The target is a fungal protein containing a cytochrome b5 heme-binding domain. Its binding site is a patch of helices and loops with several aromatic side chains, and the binder is a 116-residue nanobody. All structures here are computed rather than measured, and the effect of each swap is inferred from how its predicted interface is rated.

Target sequence: MLWQTYTPAELSRFDGSSEQDKRILMGVQGRVFDVTASAGFYGPGGPYENFAGRDASRGLALQSFDADVLTPTDQPLDTLQDLTQAQKENLQGWLEMYANKYTECGEIRNPPLK

Starting nanobody, the first baseline: EVKLVESGGGLVQPGGSLRLSCAASGSIFIFDPMGWYRQTPGKQRDLVADITSDDASLYGDSVKGRFTISRDNTKNTVYLQMNSLKPEDTAVYYCYGYREGEDFYWGQGTQVTVSS

Computed backbone of the complex, before any changes:
Amino acid sequence: MLWQTYTPAELSRFDGSSEQDKRILMGVQGRVFDVTASAGFYGPGGPYENFAGRDASRGLALQSFDADVLTPTDQPLDTLQDLTQAQKENLQGWLEMYANKYTECGEIRNPPLK
Amino acid sequence: EVKLVESGGGLVQPGGSLRLSCAASGSIFIFDPMGWYRQTPGKQRDLVADITSDDASLYGDSVKGRFTISRDNTKNTVYLQMNSLKPEDTAVYYCYGYREGEDFYWGQGTQVTVSS
């Protein structure tokens, strides 16, 4: 059972930069993980800071740190329909690592249509 | 005292290859992940590559396809195979390792120079 549903915009607030809420959350293939215990990696200045508060799925699938591969938080979630089989396997390996290491605390979904 | 020690830097011609190593000493803990940054004079530092204890890896786009990161957890060592080197790869390469609940451990750096 999922705790909270986040839109990409809502998730983006949890990047470790707020003085009032230091939580760092991240999306992987529709699931949201709390990576706050690894703030040295995901927080400001860390090597994975580009993933903080983001749907990181494409970056992980492509094996890329670059923020430019991630969908802007004001656009619909990446469908990932163009991934090769190797890229899908990369993503699944990362997802297993997150699921084993971090607390899952929600899901990420597109905002309701209007 | 935990120390990360880089080796394998040097001078190489464009198109050449180098293999960097970084060994963690003074610790029985496996860092997760371990990886490499580089600092080019006059530029912002770059994330180069990074690898988890389960061999999942990430790369900066400027090196993807040319560099390969690997690790040997039994030696707490990370390797960076650098192929098809270009002058813009010239930098000091710093190893790092992260342990959950602690901060980063950084190496002292090793110079890589790609020049004719």

Residues are numbered sequentially along each chain, not by an antibody scheme. At the start, the binder's CDR2 loop lies against target Tyr48, Phe65 and Trp94, while CDR1 and CDR3 gather around target Phe41.

What happens with D32F, in CDR1? It is computed to be strongly unfavorable. Binder Asp32 only grazes target Lys101, yet with phenylalanine the mutant has no reliable docked pose. A bulky, uncharged ring may be a poor neighbor for that lysine.

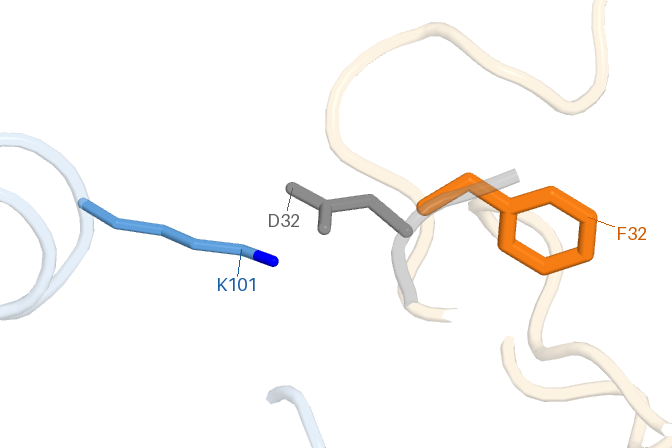
D32F overlaid on the earlier pose near target Lys101, with the old side chain gray, the new one orange and target residues blue. In every panel, a dashed line is a polar contact in that particular model; the text goes by what most predictions agree on, which may be fewer bonds.

How does T52I, in CDR2, fare? This swap is computed to be strongly favorable and enters the baseline. Binder Thr52 touches only target Trp94, whereas isoleucine also reaches Tyr48 and Met97, so trading a hydroxyl for hydrocarbon probably suits these greasy surroundings. Elsewhere, binder Tyr98 gains a hydrogen bond to the target Gly40 backbone, and binder Ser57 loses one to target Gln63.

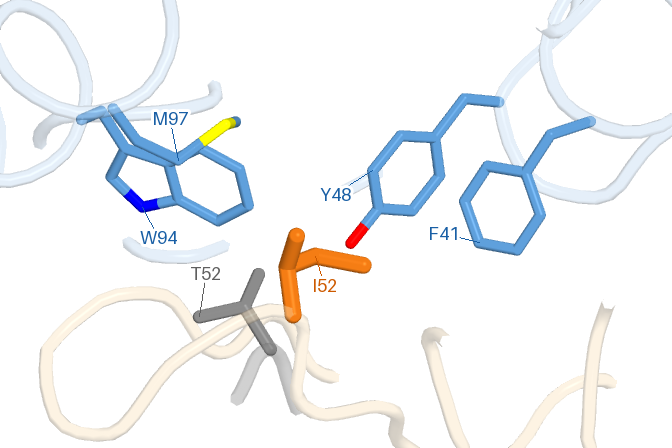
T52I with target Phe41, Tyr48, Trp94 and Met97.

What about L58T, further along CDR2? The mutant is computed to be strongly unfavorable, with no dependable pose. Binder Leu58 nestles among target Tyr48, Phe51, Leu60, Gln63, Ser64, Phe65 and Trp94. Threonine is shorter and more polar, and likely leaves this pocket underfilled.

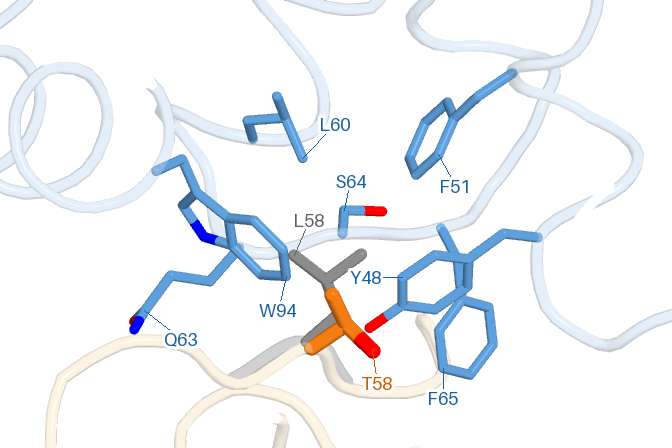
L58T overlaid on the earlier pose, with target Tyr48, Phe51, Phe65 and Trp94.

And L58R, at the same position? It too is computed to be strongly unfavorable, and docking becomes uncertain. Arginine has ample length, but would presumably bury a charge among the rings that surround leucine.

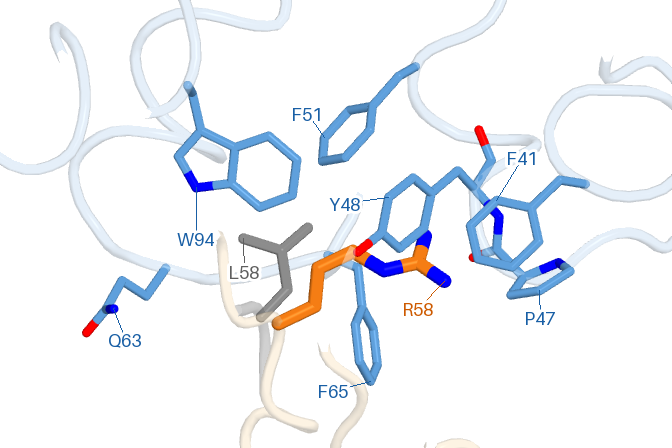
L58R overlaid on the earlier pose, with target Tyr48, Phe51, Phe65 and Trp94.

What does P33A do in CDR1? It is computed to be strongly favorable, and the baseline adopts it. Alanine rests on target Phe41 just as proline does. Binder Glu100 picks up target Ser38, while Tyr98 gives up its hydrogen bond to Gly40. These contacts hardly explain so large a gain, though removing proline's ring may let the loop settle.

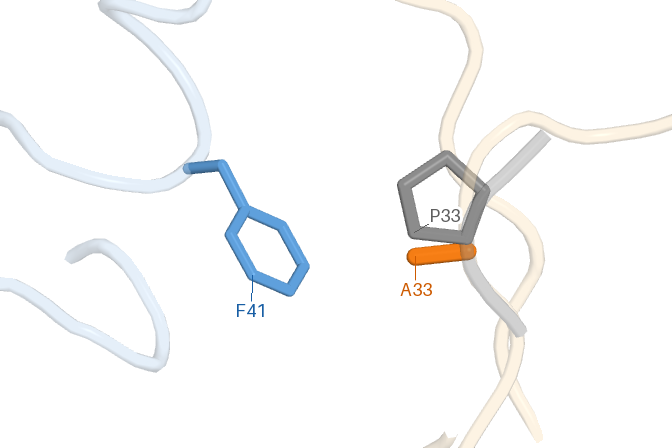
P33A beside target Phe41.

What comes of A56R/Y59Q, both in CDR2? The pair is computed to be neutral, so the baseline stands. Binder Arg56 keeps alanine's contact with target Trp94 and adds Gly93. Binder Gln59 retains tyrosine's backbone hydrogen bond to target Gln63 but drops the one to Phe65. The effects may be small, or may cancel.

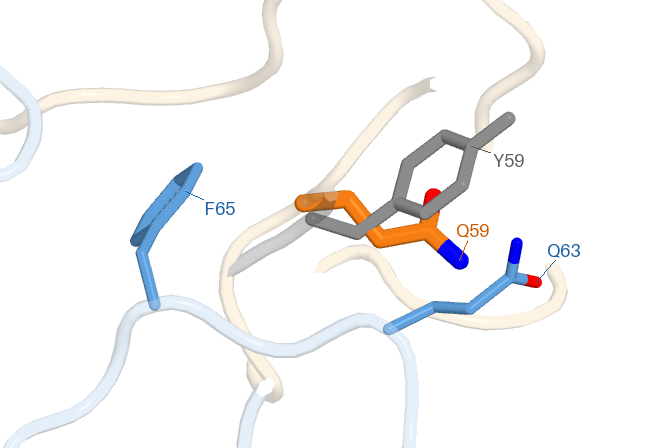
Y59Q with target Gln63 and Phe65.

How does D55N/Y98F compare? This mutant is computed to be about even and is not kept. In CDR2, Asp55 brushes target Trp94, while asparagine finds no lasting partner. In CDR3, Phe98 covers target Ser38, Gly40 and Phe41 as tyrosine does, suggesting that the hydroxyl is dispensable.

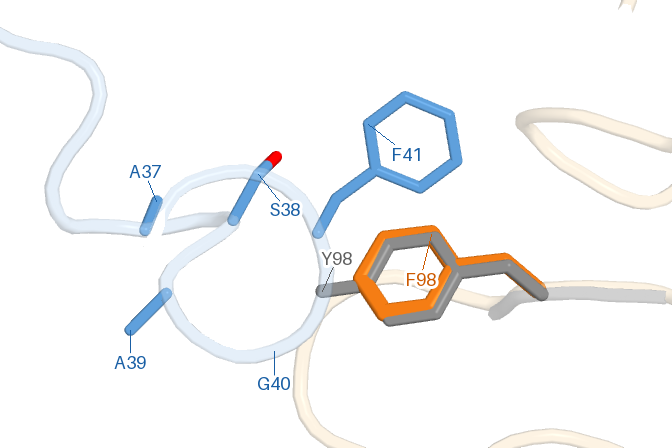
Y98F with target residues Ala37 through Phe41.

What if the pair is A33I/Y98F? That combination is computed to be strongly unfavorable and yields no trustworthy pose. Both binder positions lie against target Phe41 in the baseline. Since Y98F is tolerated alongside D55N, suspicion falls on the branched isoleucine crowding that ring, although A33I is not tested alone.

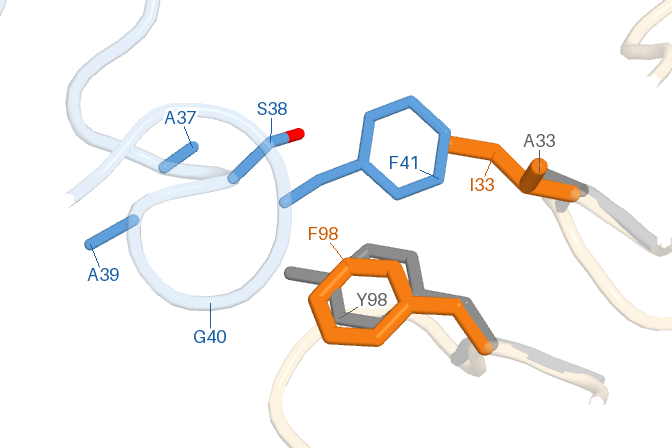
A33I/Y98F overlaid on the earlier pose, with target residues Ala37 through Phe41.

Where does S57N, in CDR2, lead? It is computed to be neutral, leaving the baseline unchanged. Serine only skims target Gln63 and Trp94, while the longer asparagine hydrogen-bonds to Gln63. Binder Glu100 meanwhile loses target Ser38. A new hydrogen bond may bring little when water could satisfy the same groups.

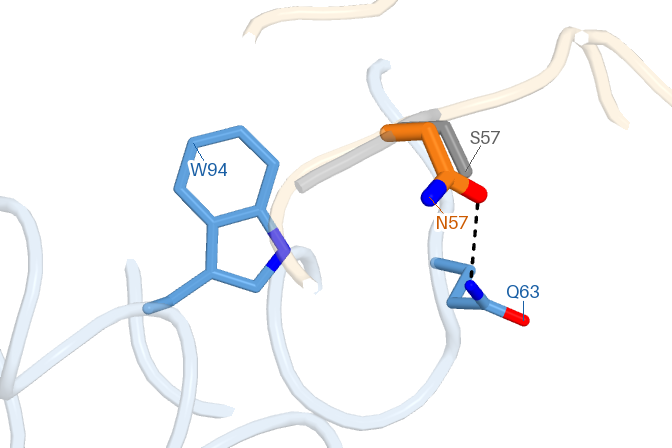
S57N with target Gln63 and Trp94.

What is the effect of I52K/Y96F? Together they are computed to be strongly unfavorable, with no settled pose. Lysine puts a charge where binder Ile52 meets target Trp94, and phenylalanine removes the hydroxyl from CDR3's Tyr96, which leans on target Phe41. The charge seems the likelier problem, but the swaps are not separated.

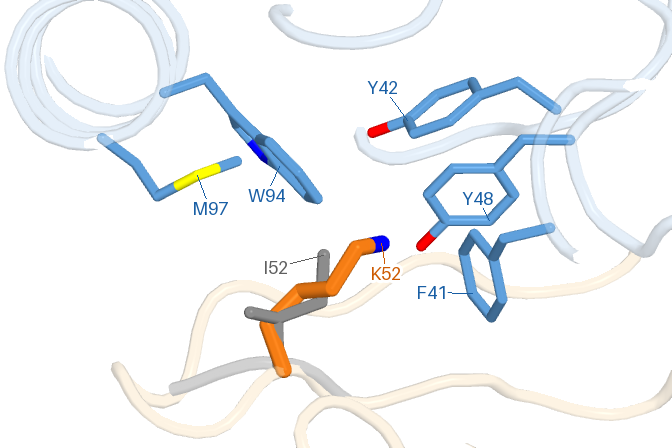
I52K overlaid on the earlier pose, with target Phe41, Tyr48, Trp94 and Met97.

How about D32E/D54Y, spanning CDR1 and CDR2? The mutant is computed to be favorable, and both swaps join the baseline. Binder Glu32, a carbon longer than aspartate, forms a salt bridge with target Lys101. Position 54 has no stable contact before or after. CDR3 also shifts: binder Gly101 and Glu102 engage target Gly40, while Tyr98 leaves it and Glu100 releases target Ala37 and Ser38. The salt bridge is a plausible cause, but the gain belongs to the pair.

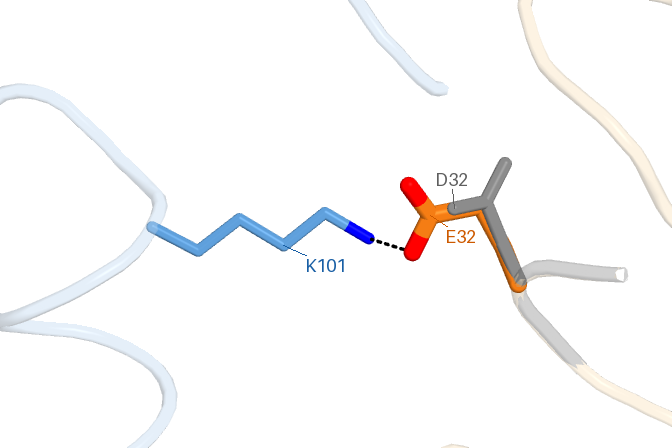
D32E with target Lys101.

What follows from L58F/G101Q? It is computed to be unfavorable. Binder Phe58 keeps much of leucine's pocket but misses target Phe51 and Leu60, and nearby Tyr59 and Asp61 lose hydrogen bonds to target Gln63, Ser64 and Phe65. In CDR3, glutamine forfeits Gly101's backbone bonds to target Ala37 and Gly40. Either disruption could be responsible.

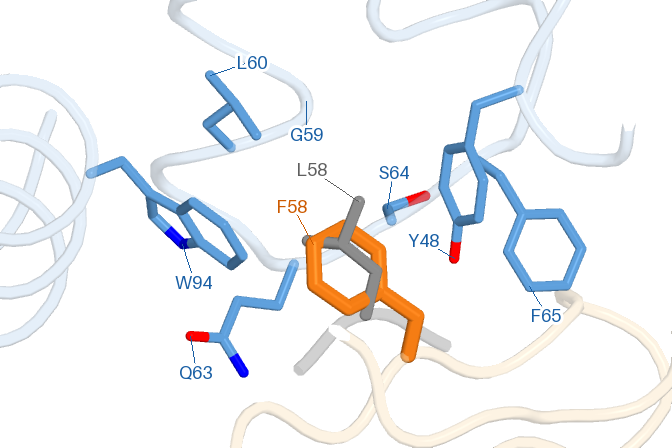
L58F with target Tyr48, Leu60, Phe65 and Trp94.

What does L58H do by itself? This swap is computed to be strongly unfavorable, leaving no convincing pose. Histidine is near leucine in size but flat and polar. Taken with threonine, arginine and phenylalanine, it suggests that the target's pocket selects for both shape and hydrophobicity.

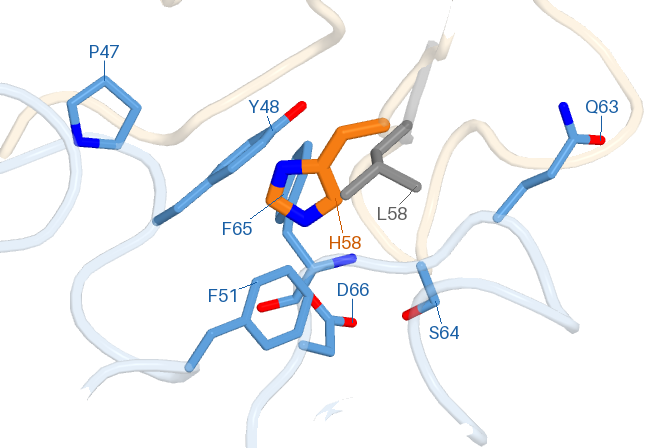
L58H overlaid on the earlier pose, with target Tyr48, Phe51 and Phe65.

How does A56L turn out? It is computed to be neutral and is set aside. Leucine extends alanine's contact with target Trp94 to Gly93 and Met97, while binder Gly101 and Glu102 lose their hold on target Gly40. Like the earlier arginine, it suggests spare room at this position with little to gain.

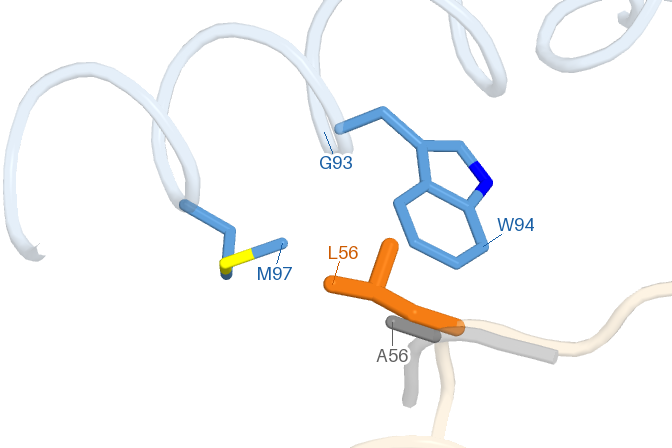
A56L with target Gly93, Trp94 and Met97.

What happens with F104W, in CDR3? The swap is computed to be unfavorable. Tryptophan touches the same target Gly40, Phe41 and Pro47 as phenylalanine, and binder Tyr98 replaces Glu102 against Gly40. The contacts give no clear reason, though the larger ring may fit less comfortably.

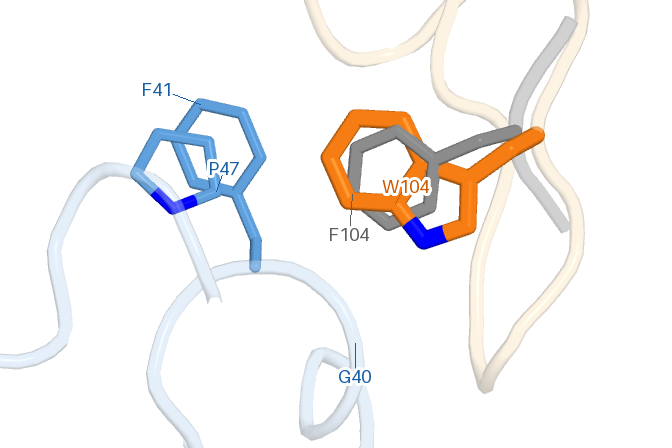
F104W with target Gly40, Phe41 and Pro47.

And Y96W, in the same loop? This mutant is computed to be unfavorable. Tryptophan adds target Pro47 to tyrosine's contact with Phe41, and binder Glu100 regains target Ala37 and Ser38. However, binder Glu32 loses its salt bridge, and Gly101 and Glu102 let go of target Gly40. The extra bulk may displace these neighbors.

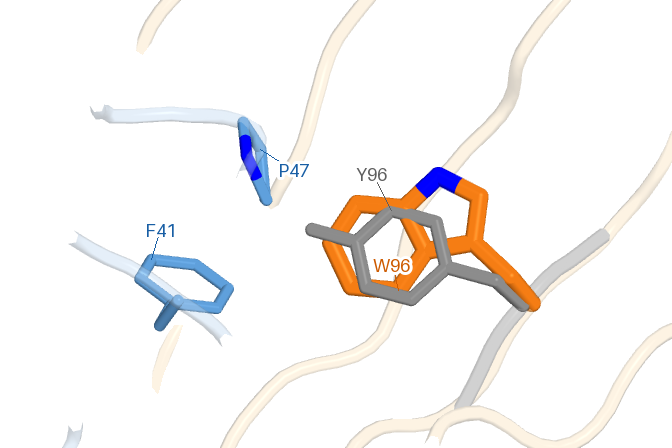
Y96W with target Phe41 and Pro47.

The best design overall carries D32E/P33A/T52I/D54Y. It is computed to be far more favorable than the start, with a confidently predicted interface.

Final sequence: EVKLVESGGGLVQPGGSLRLSCAASGSIFIFEAMGWYRQTPGKQRDLVADIISYDASLYGDSVKGRFTISRDNTKNTVYLQMNSLKPEDTAVYYCYGYREGEDFYWGQGTQVTVSS

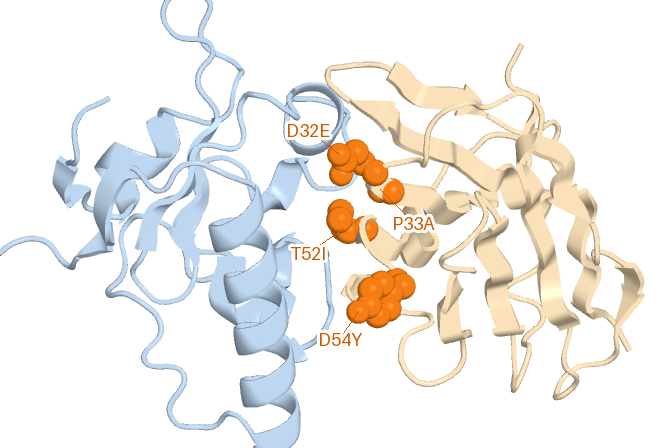
The whole final complex, with the target pale blue, the binder pale orange and the side chains that differ from the start as orange spheres.

What, then, does this target want? The predictions favor leucine at binder position 58, in the pocket lined by target Tyr48, Phe51, Leu60, Phe65 and Trp94, and hydrophobic isoleucine at 52 against Trp94. Around target Phe41, they favor a small alanine at 33 and moderate rings at 96, 98 and 104. An acid at 32 appears to suit target Lys101, with glutamate favored in the company of Tyr54.

Polar contacts frame this core in the model: binder Asp50 bonds to target Tyr48, Tyr59 and Asp61 to the stretch from Gln63 to Asp66, and Gly101 to the backbone of Ala37 and Gly40. Binder positions 55 to 57 look tolerant but unrewarding. The predictions argue against polar or charged residues at 58, phenylalanine at 32 and tryptophan at 96 or 104, and more tentatively against bulk at 33 or charge at 52.